The target is a putative pterin-4-alpha-carbinolamine dehydratase.

Target sequence: MPDLLSDGEIEKALKGMDGWSHDDVYHWLFKDFSFDNFGSAVTFVNRIAEIAEEMNHHPDILIFAYSSVKITTTTHDANGITNKDIALAESIEILISG

Starting antibody Fv, numbered sequentially along each chain: VH: QVQLQESGPGLVKPSETLSLTCTVSGFSDDFYQVHWVRQAPGKGLEWLGVINLNGKTSYNTPFTSRLTISVDTSKNQFSLKLSSVTAADTAVYYCARQYLVYIDHWGQGTLVTVSS VL: EIVLTQSPDFQSVTPKEKVTITCRASQSVLSNLHWYQQKPDQSPKLLIKHASKLASGIPSRFSGSGSGTDFTLTINSLEAEDAATYYCQQFYKRLSTFGQGTKLEIK

Structure prediction before any mutation:
């Protein structure tokens, strides 16, 4: 529980991260991403996998609708959202934008 | 492996435009970005800006009125233009590749001197 | 803008000494802070990523720690080749900054 973020802390962290949502029933952060084709979606997934391994924090990853990707992250040990989830979401935003 | 090579004039006159090119090889992934960073003689690193492969840019605030970064993906070339230069713009200019969320490769740098 | 302030600016060091360099961010960057080494007349080189993970090929005498605003780079047993300038760097909301640098010289 030491790392668990409050709903207010989560809301503050998500300001400026367009498209990220918090599900406070299941304690998830999630966002959908769209790509031009399936190959680009798969490449994105592989880069997220590398980030997840380096940070030792792994999201759920779903490729759907041909070239869309849903990323979902939570901290199971804390039963909620921690700075690990926020850091992962921020890293994904850094990956895809300048 | 990944290589970055800066090229351009080493001497630029005051008030003119500094123009550099960075050629990148050894990586054609959709998810890298190129940063421009400079270092005045004897000074620290100063971040100038970044561009992704779609041409989206972000510039360090003091440079927004003078700096243009662009990309030609067909040539794997990134360009920097800095207008209205003064002696304060004398520096070694680096291009550098961002992989994932950090810079993993730097060019060798090119010295640009602004002098009459 | 996030300002990164390093300490010290300069340190004269003896081989085999333990050396500690700090980087303080003006606001939290979580673990998104990276360290670079720049030897004289060379380009910078990635040293530590995500505050604490060694980059490929970096000797284990280097380590990094911290999160949020306070970060530390440690060289456990300094070697002569470690004489260099060290920079911390962050990315936040499409803007990046470097610390002002910490120069280590051999006594």
């Amino acid at each position: 529980m030491p790392d668990l973020l409050s709903d207010g802390e989560i809301e503050k962290a998500l300001k400026g991260m367009d498209g990220w949502s918090h599900d406070d029933v299941y304690h998830w952060l999630f966002k959908d991403f769209s790509f031009d084709n399936f190959g680009s979606a798969v490449t994105f997934v592989n880069r997220i996998a590398e980030i997840a391994e380096e940070m030792n924090h792994h999201p759920d990853i779903l490729i759907f609708a041909y070239s869309s990707v849903k990323i979902t992250t939570t901290t199971h040990d804390a039963n909620g959202i921690t700075n690990k989830d926020i850091a992962l979401a921020e890293s994904i935003e850094i990956l895809i934008s300048g | 492996q990944v290589q970055l090579q800066e090229s351009g004039p080493g001497l630029v006159k005051p008030s003119e435009t500094l123009s550099l090119t960075c050629t990148v090889s050894g990586f054609s992934d959709d998810f890298y970005q190129v940063h421009w960073v400079r270092q005045a003689p004897g000074k620290g690193l100063e971040w100038l800006g970044v561009i992704n492969l779609n041409g989206k840019t972000s510039y360090n605030t003091p440079f927004t009125s003078r700096l243009t970064i662009s990309v030609d993906t067909s040539k794997n070339q990134f360009s920097l233009k800095l207008s209205s230069v003064t002696a304060a713009d004398t520096a070694v200019y680096y291009c550098a590749r961002q992989y994932l969320v950090y810079i993993d490769h730097w060019g060798q740098g090119t010295l640009v001197t602004v002098s009459s | 803008e996030i300002v990164l302030t390093q300490s010290p600016d300069f340190q004269s060091v003896t081989p085999k000494e333990k050396v500690t360099i700090t980087c303080r961010a003006s606001q939290s960057v979580l673990s998104n802070l990276h360290w670079y080494q720049q030897k004289p007349d060379q380009s910078p080189k990635l040293l530590i990523k995500h505050a604490s993970k060694l980059a490929s090929g970096i000797p284990s005498r280097f380590s990094g720690s911290g999160s949020g605003t306070d970060f530390t780079l440690t060289i456990n047993s300094l070697e002569a080749e470690d004489a260099a300038t060290y920079y911390c760097q962050q990315f936040y909301k499409r803007l990046s900054t470097f610390g002002q640098g910490t120069k280590l010289e051999i006594k």

Every structure and every effect on binding here is a computational prediction, with nothing measured.

Under heavy D30G and heavy L100F together, predicted affinity for the target goes sharply down. In the starting design, heavy L100 in CDR-H3 lies against target R47, E50 and I51 along a helix, while heavy D30 in CDR-H1 only grazes target S40. The mutant cannot be placed reliably. A phenyl ring may be too bulky for the leucine's spot, or glycine may loosen CDR-H1; this step cannot separate the two.

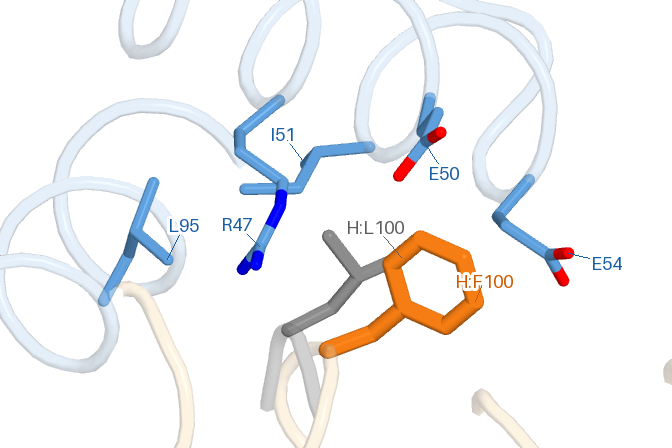
Heavy L100F beside target R47, E50 and I51, with the old side chain gray, the new one orange and target residues blue. These views use one predicted model apiece and draw its polar contacts as dashes; the text counts only contacts that most of the models share.

Introduced into the starting binder, heavy S58D and heavy V101L are a major setback for predicted binding. Heavy V101 in CDR-H3 rests on target S91 and I94, and heavy S58 in CDR-H2 brushes the target's last residue, G98. Again no dependable pose emerges. The longer leucine could crowd the helix, or the new negative charge could be unwelcome near the end of the target chain.

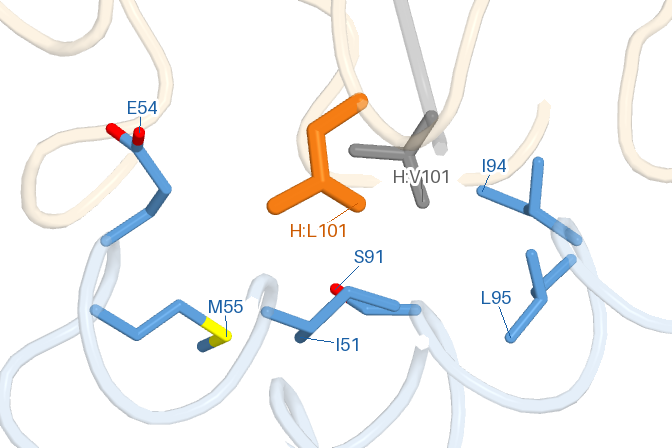
Heavy V101L with target S91, I94 and their neighbors.

With heavy D29Y and heavy Y102N, affinity will probably decrease a great deal. Heavy D29 in CDR-H1 forms a salt bridge with target R47, and heavy Y102 in CDR-H3 leans on target E54 and hydrogen-bonds to it. Neither replacement keeps a stable contact. Hydrogen bonds from heavy Q98 to the target I94 backbone and from light N32 to target S91 also go, suggesting that the disturbance spreads.

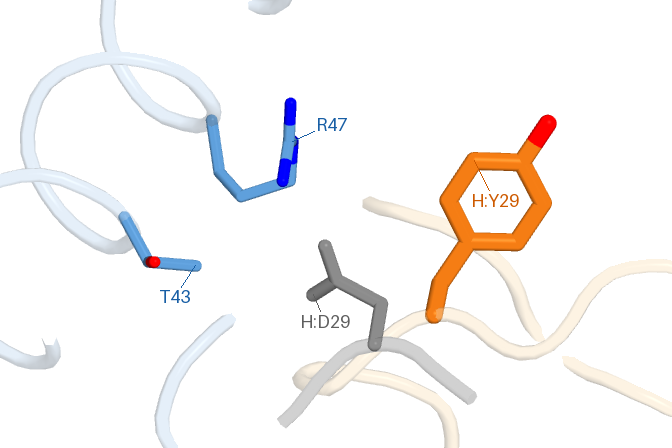
Heavy D29Y near target T43 and R47.

Under light L30G and light R94K, computed affinity holds about steady. Glycine in CDR-L1 gives up the leucine's packing against target N83, I86 and A87. In CDR-L3, the arginine rests on target G98, whereas lysine only skims S97 and G98. Some packing elsewhere is lost too, but new hydrogen bonds, including those from the backbones of heavy F31 and Y99 to target R47, may compensate. The starting design remains the running best.

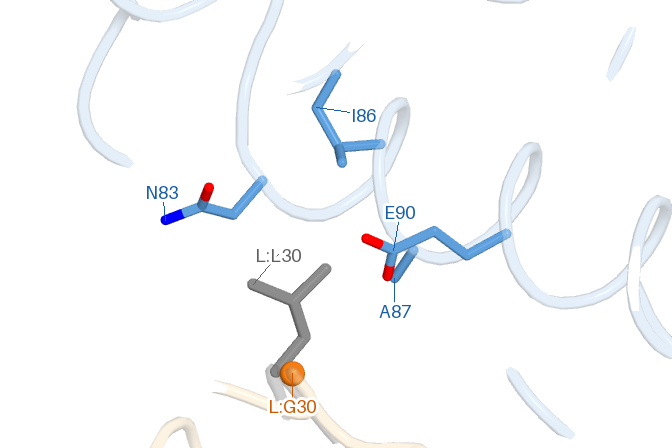
Light L30G opposite target N83, I86, A87 and E90.

Introduced alone, heavy L100Y is a severe setback for modelled binding. The leucine's fit against target R47, E50 and I51 gives way to a complex with no trustworthy arrangement. This time the effect belongs to one mutation, and I infer that the site has little room for an aromatic ring.

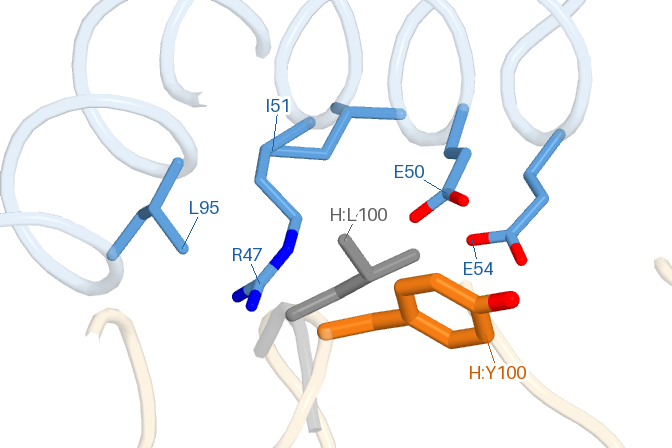
Heavy L100Y with target R47, E50, I51, E54 and L95.

With heavy S58T, affinity will probably increase. Where serine hardly reaches target G98, threonine hydrogen-bonds to its backbone, perhaps because the branched side chain holds the hydroxyl in a better orientation. Nearby, heavy Q33 gains a hydrogen bond to the target L95 backbone, heavy N52 settles against target G98, and light R94 against target S97, although light N32 loses its bond to target S91. This becomes the running best.

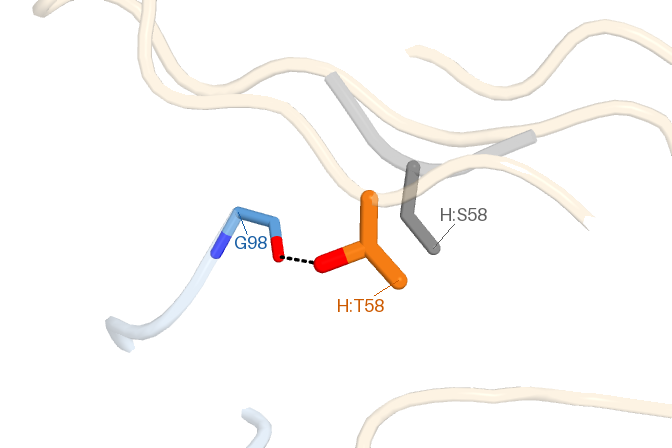
Heavy S58T next to target G98.

Under heavy L100I, predicted affinity falls far below that of the running best. Isoleucine keeps the contacts with target E50 and I51 but loses R47. Heavy Y99 picks up a hydrogen bond to that arginine, while heavy N52, light H50 and light F91 each lose packing. The two side chains are the same size, so the position of the branch seems to matter.

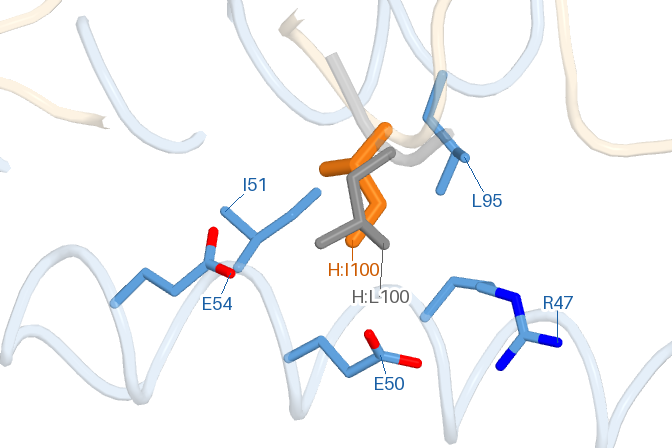
Heavy L100I beside target R47, E50 and I51.

Introduced together, heavy D30E and light F91S are an improvement for predicted binding. Heavy D30 has no lasting contact in the running best, but glutamate, a methylene longer, lies against target S40 and hydrogen-bonds to it. In CDR-L3, serine surrenders most of the phenylalanine's contact with target I94, and the bond from light N32 to target S91 returns. The added reach is an attractive explanation, though neither mutation is tested alone. Both join heavy S58T in the running best.

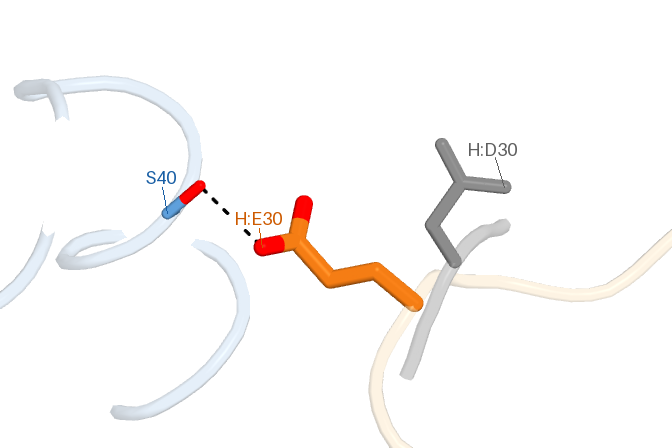
Heavy D30E near target S40.

With heavy D104Q and light Y92L, affinity is expected to increase. Heavy position 104 in CDR-H3 makes no persistent target contact before or after, and leucine in CDR-L3 rests on target E90 as the tyrosine does. Elsewhere, heavy F31 gains packing with target L95 while light K53 loses it with target E54. These contacts do not clearly explain the gain. Both mutations are carried forward.

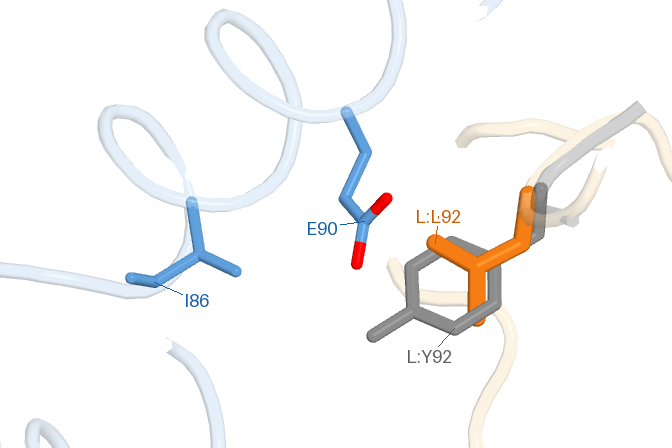
Light Y92L alongside target I86 and E90.

Under heavy L100I, now in this updated background, modelled affinity goes down. Once more isoleucine holds target E50 and I51 and lets go of R47. The penalty is smaller than before, but its recurrence supports a preference for leucine's shape.

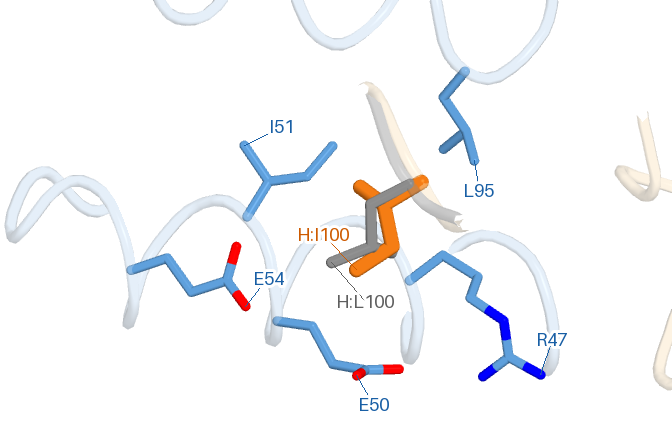
Heavy L100I among target R47, E50, I51, E54 and L95.

Introduced into the running best, light H50G is a large setback for computed binding. This CDR-L2 histidine hydrogen-bonds to target E54 and lies against both E54 and M55; glycine has no side chain to do either job. Light K93 also loses its salt bridge to target E90 and its hydrogen bond to the target G16 backbone, so the histidine may help seat the light chain as a whole.

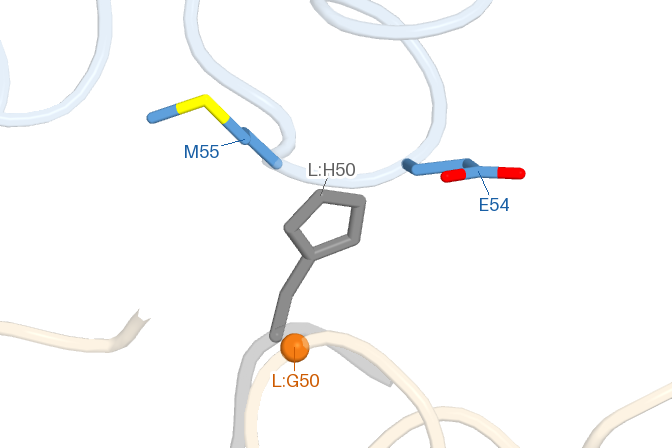
Light H50G facing target E54 and M55.

With heavy F31S and heavy N52H, affinity will probably decrease steeply. Heavy F31 in CDR-H1 nestles among target F35, T43, F44, R47, L95 and I96, a largely hydrophobic patch that the small, polar serine fails to engage. Its neighbors heavy D29 and E30 lose their hold on target T43 and S40, respectively. Histidine in CDR-H2 actually sits more firmly on target G98 than the asparagine does, so I suspect the missing ring, although the pairing leaves that unproven.

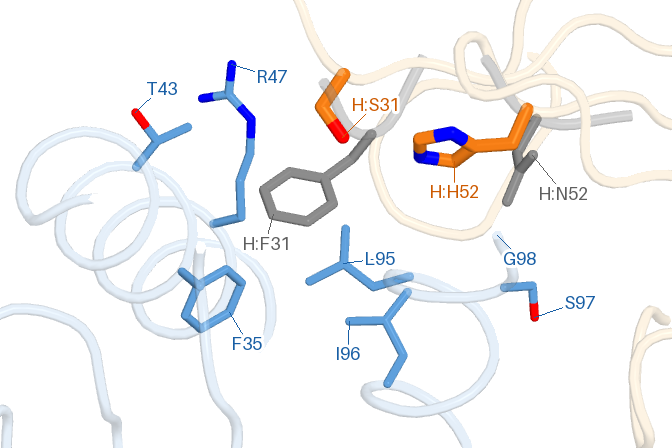
Heavy F31S and heavy N52H with target F35, T43, R47 and L95 through G98.

Under light N32P, predicted affinity goes down. This CDR-L1 position trades a hydrogen bond with target S91 for packing against target I94. Meanwhile light L92 comes away from target E90, and light K93 loses its polar links to target G16 and E90. Proline cannot donate a hydrogen bond, and its constrained backbone may shift the adjacent CDR-L3.

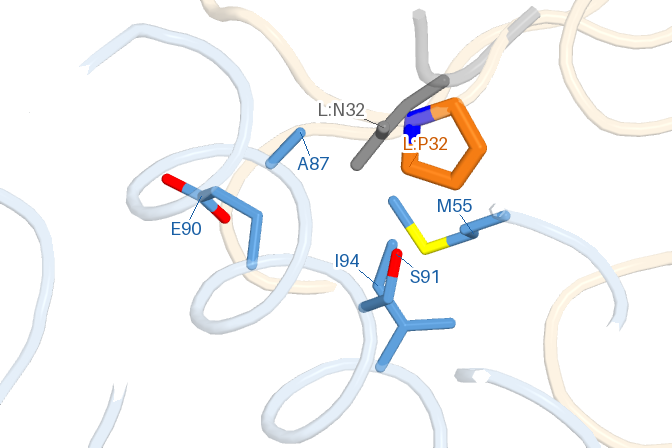
Light N32P near target E90, S91 and I94.

Introduced as a pair in CDR-H1, heavy S28F and heavy E30P are a setback for modelled binding. Heavy position 28 has no consistent target contact with either side chain. Proline meets target T43 but gives up the glutamate's packing and hydrogen bond with target S40, and heavy D29 slips off target T43. That looks like a poor exchange, though the phenylalanine could contribute.

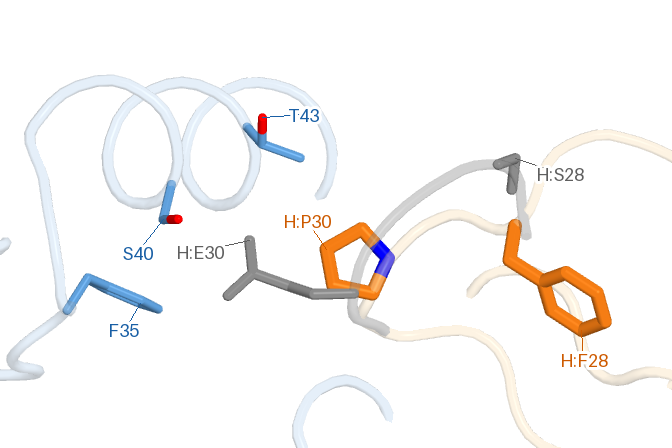
Heavy S28F and heavy E30P with target F35, S40 and T43.

With heavy K56E, affinity will probably stay about where it is. The CDR-H2 lysine lies against target G98, which glutamate scarcely reaches. Since even a charge reversal makes little difference, this contact appears peripheral. The running best is unchanged.

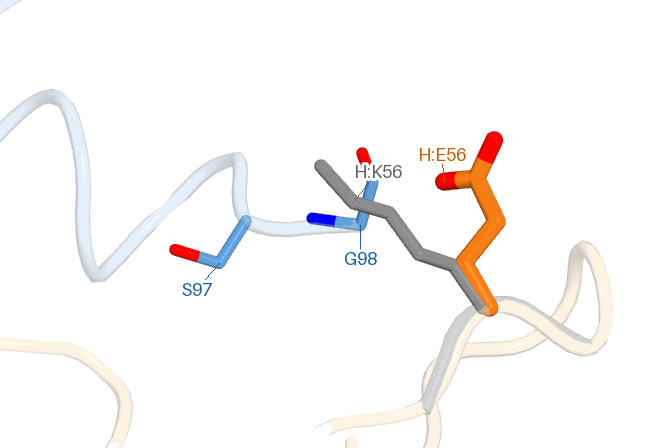
Heavy K56E beside target S97 and G98.

The best design overall carries heavy D30E, S58T and D104Q with light F91S and Y92L. It is predicted to bind far better than the start, with a confidently modelled interface.

Final sequence: VH: QVQLQESGPGLVKPSETLSLTCTVSGFSDEFYQVHWVRQAPGKGLEWLGVINLNGKTTYNTPFTSRLTISVDTSKNQFSLKLSSVTAADTAVYYCARQYLVYIQHWGQGTLVTVSS VL: EIVLTQSPDFQSVTPKEKVTITCRASQSVLSNLHWYQQKPDQSPKLLIKHASKLASGIPSRFSGSGSGTDFTLTINSLEAEDAATYYCQQSLKRLSTFGQGTKLEIK

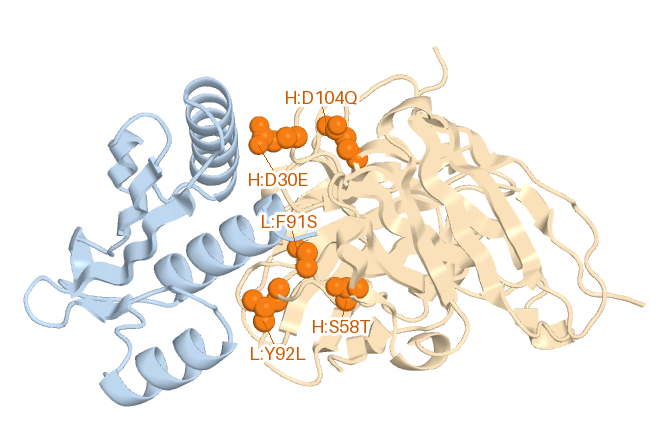
The whole final complex, with the target pale blue, the binder pale orange and side chains that differ from the start as orange spheres.

For this target, the predictions favor closely fitted hydrophobic side chains: an aromatic ring at heavy 31 for the patch around target F35, F44 and L95, leucine at heavy 100 against target R47, E50 and I51, and probably a compact valine at heavy 101. Around these they favor polar partners, namely heavy D29 for target R47, light H50 and heavy Y102 for target E54, and light N32 for target S91. The case is firmest for heavy L100, light H50 and light N32, each of which is mutated alone.

At the edges, they favor threonine at heavy 58, although its hydrogen bond is not evident in the final complex, and the pairs heavy E30 with light S91 and heavy Q104 with light L92. Heavy 56, and perhaps light 30 and 94, look tolerant. They argue against aromatics or isoleucine at heavy 100, glycine at light 50 and proline at light 32, and, less certainly, against proline at heavy 30 or a small polar residue at heavy 31.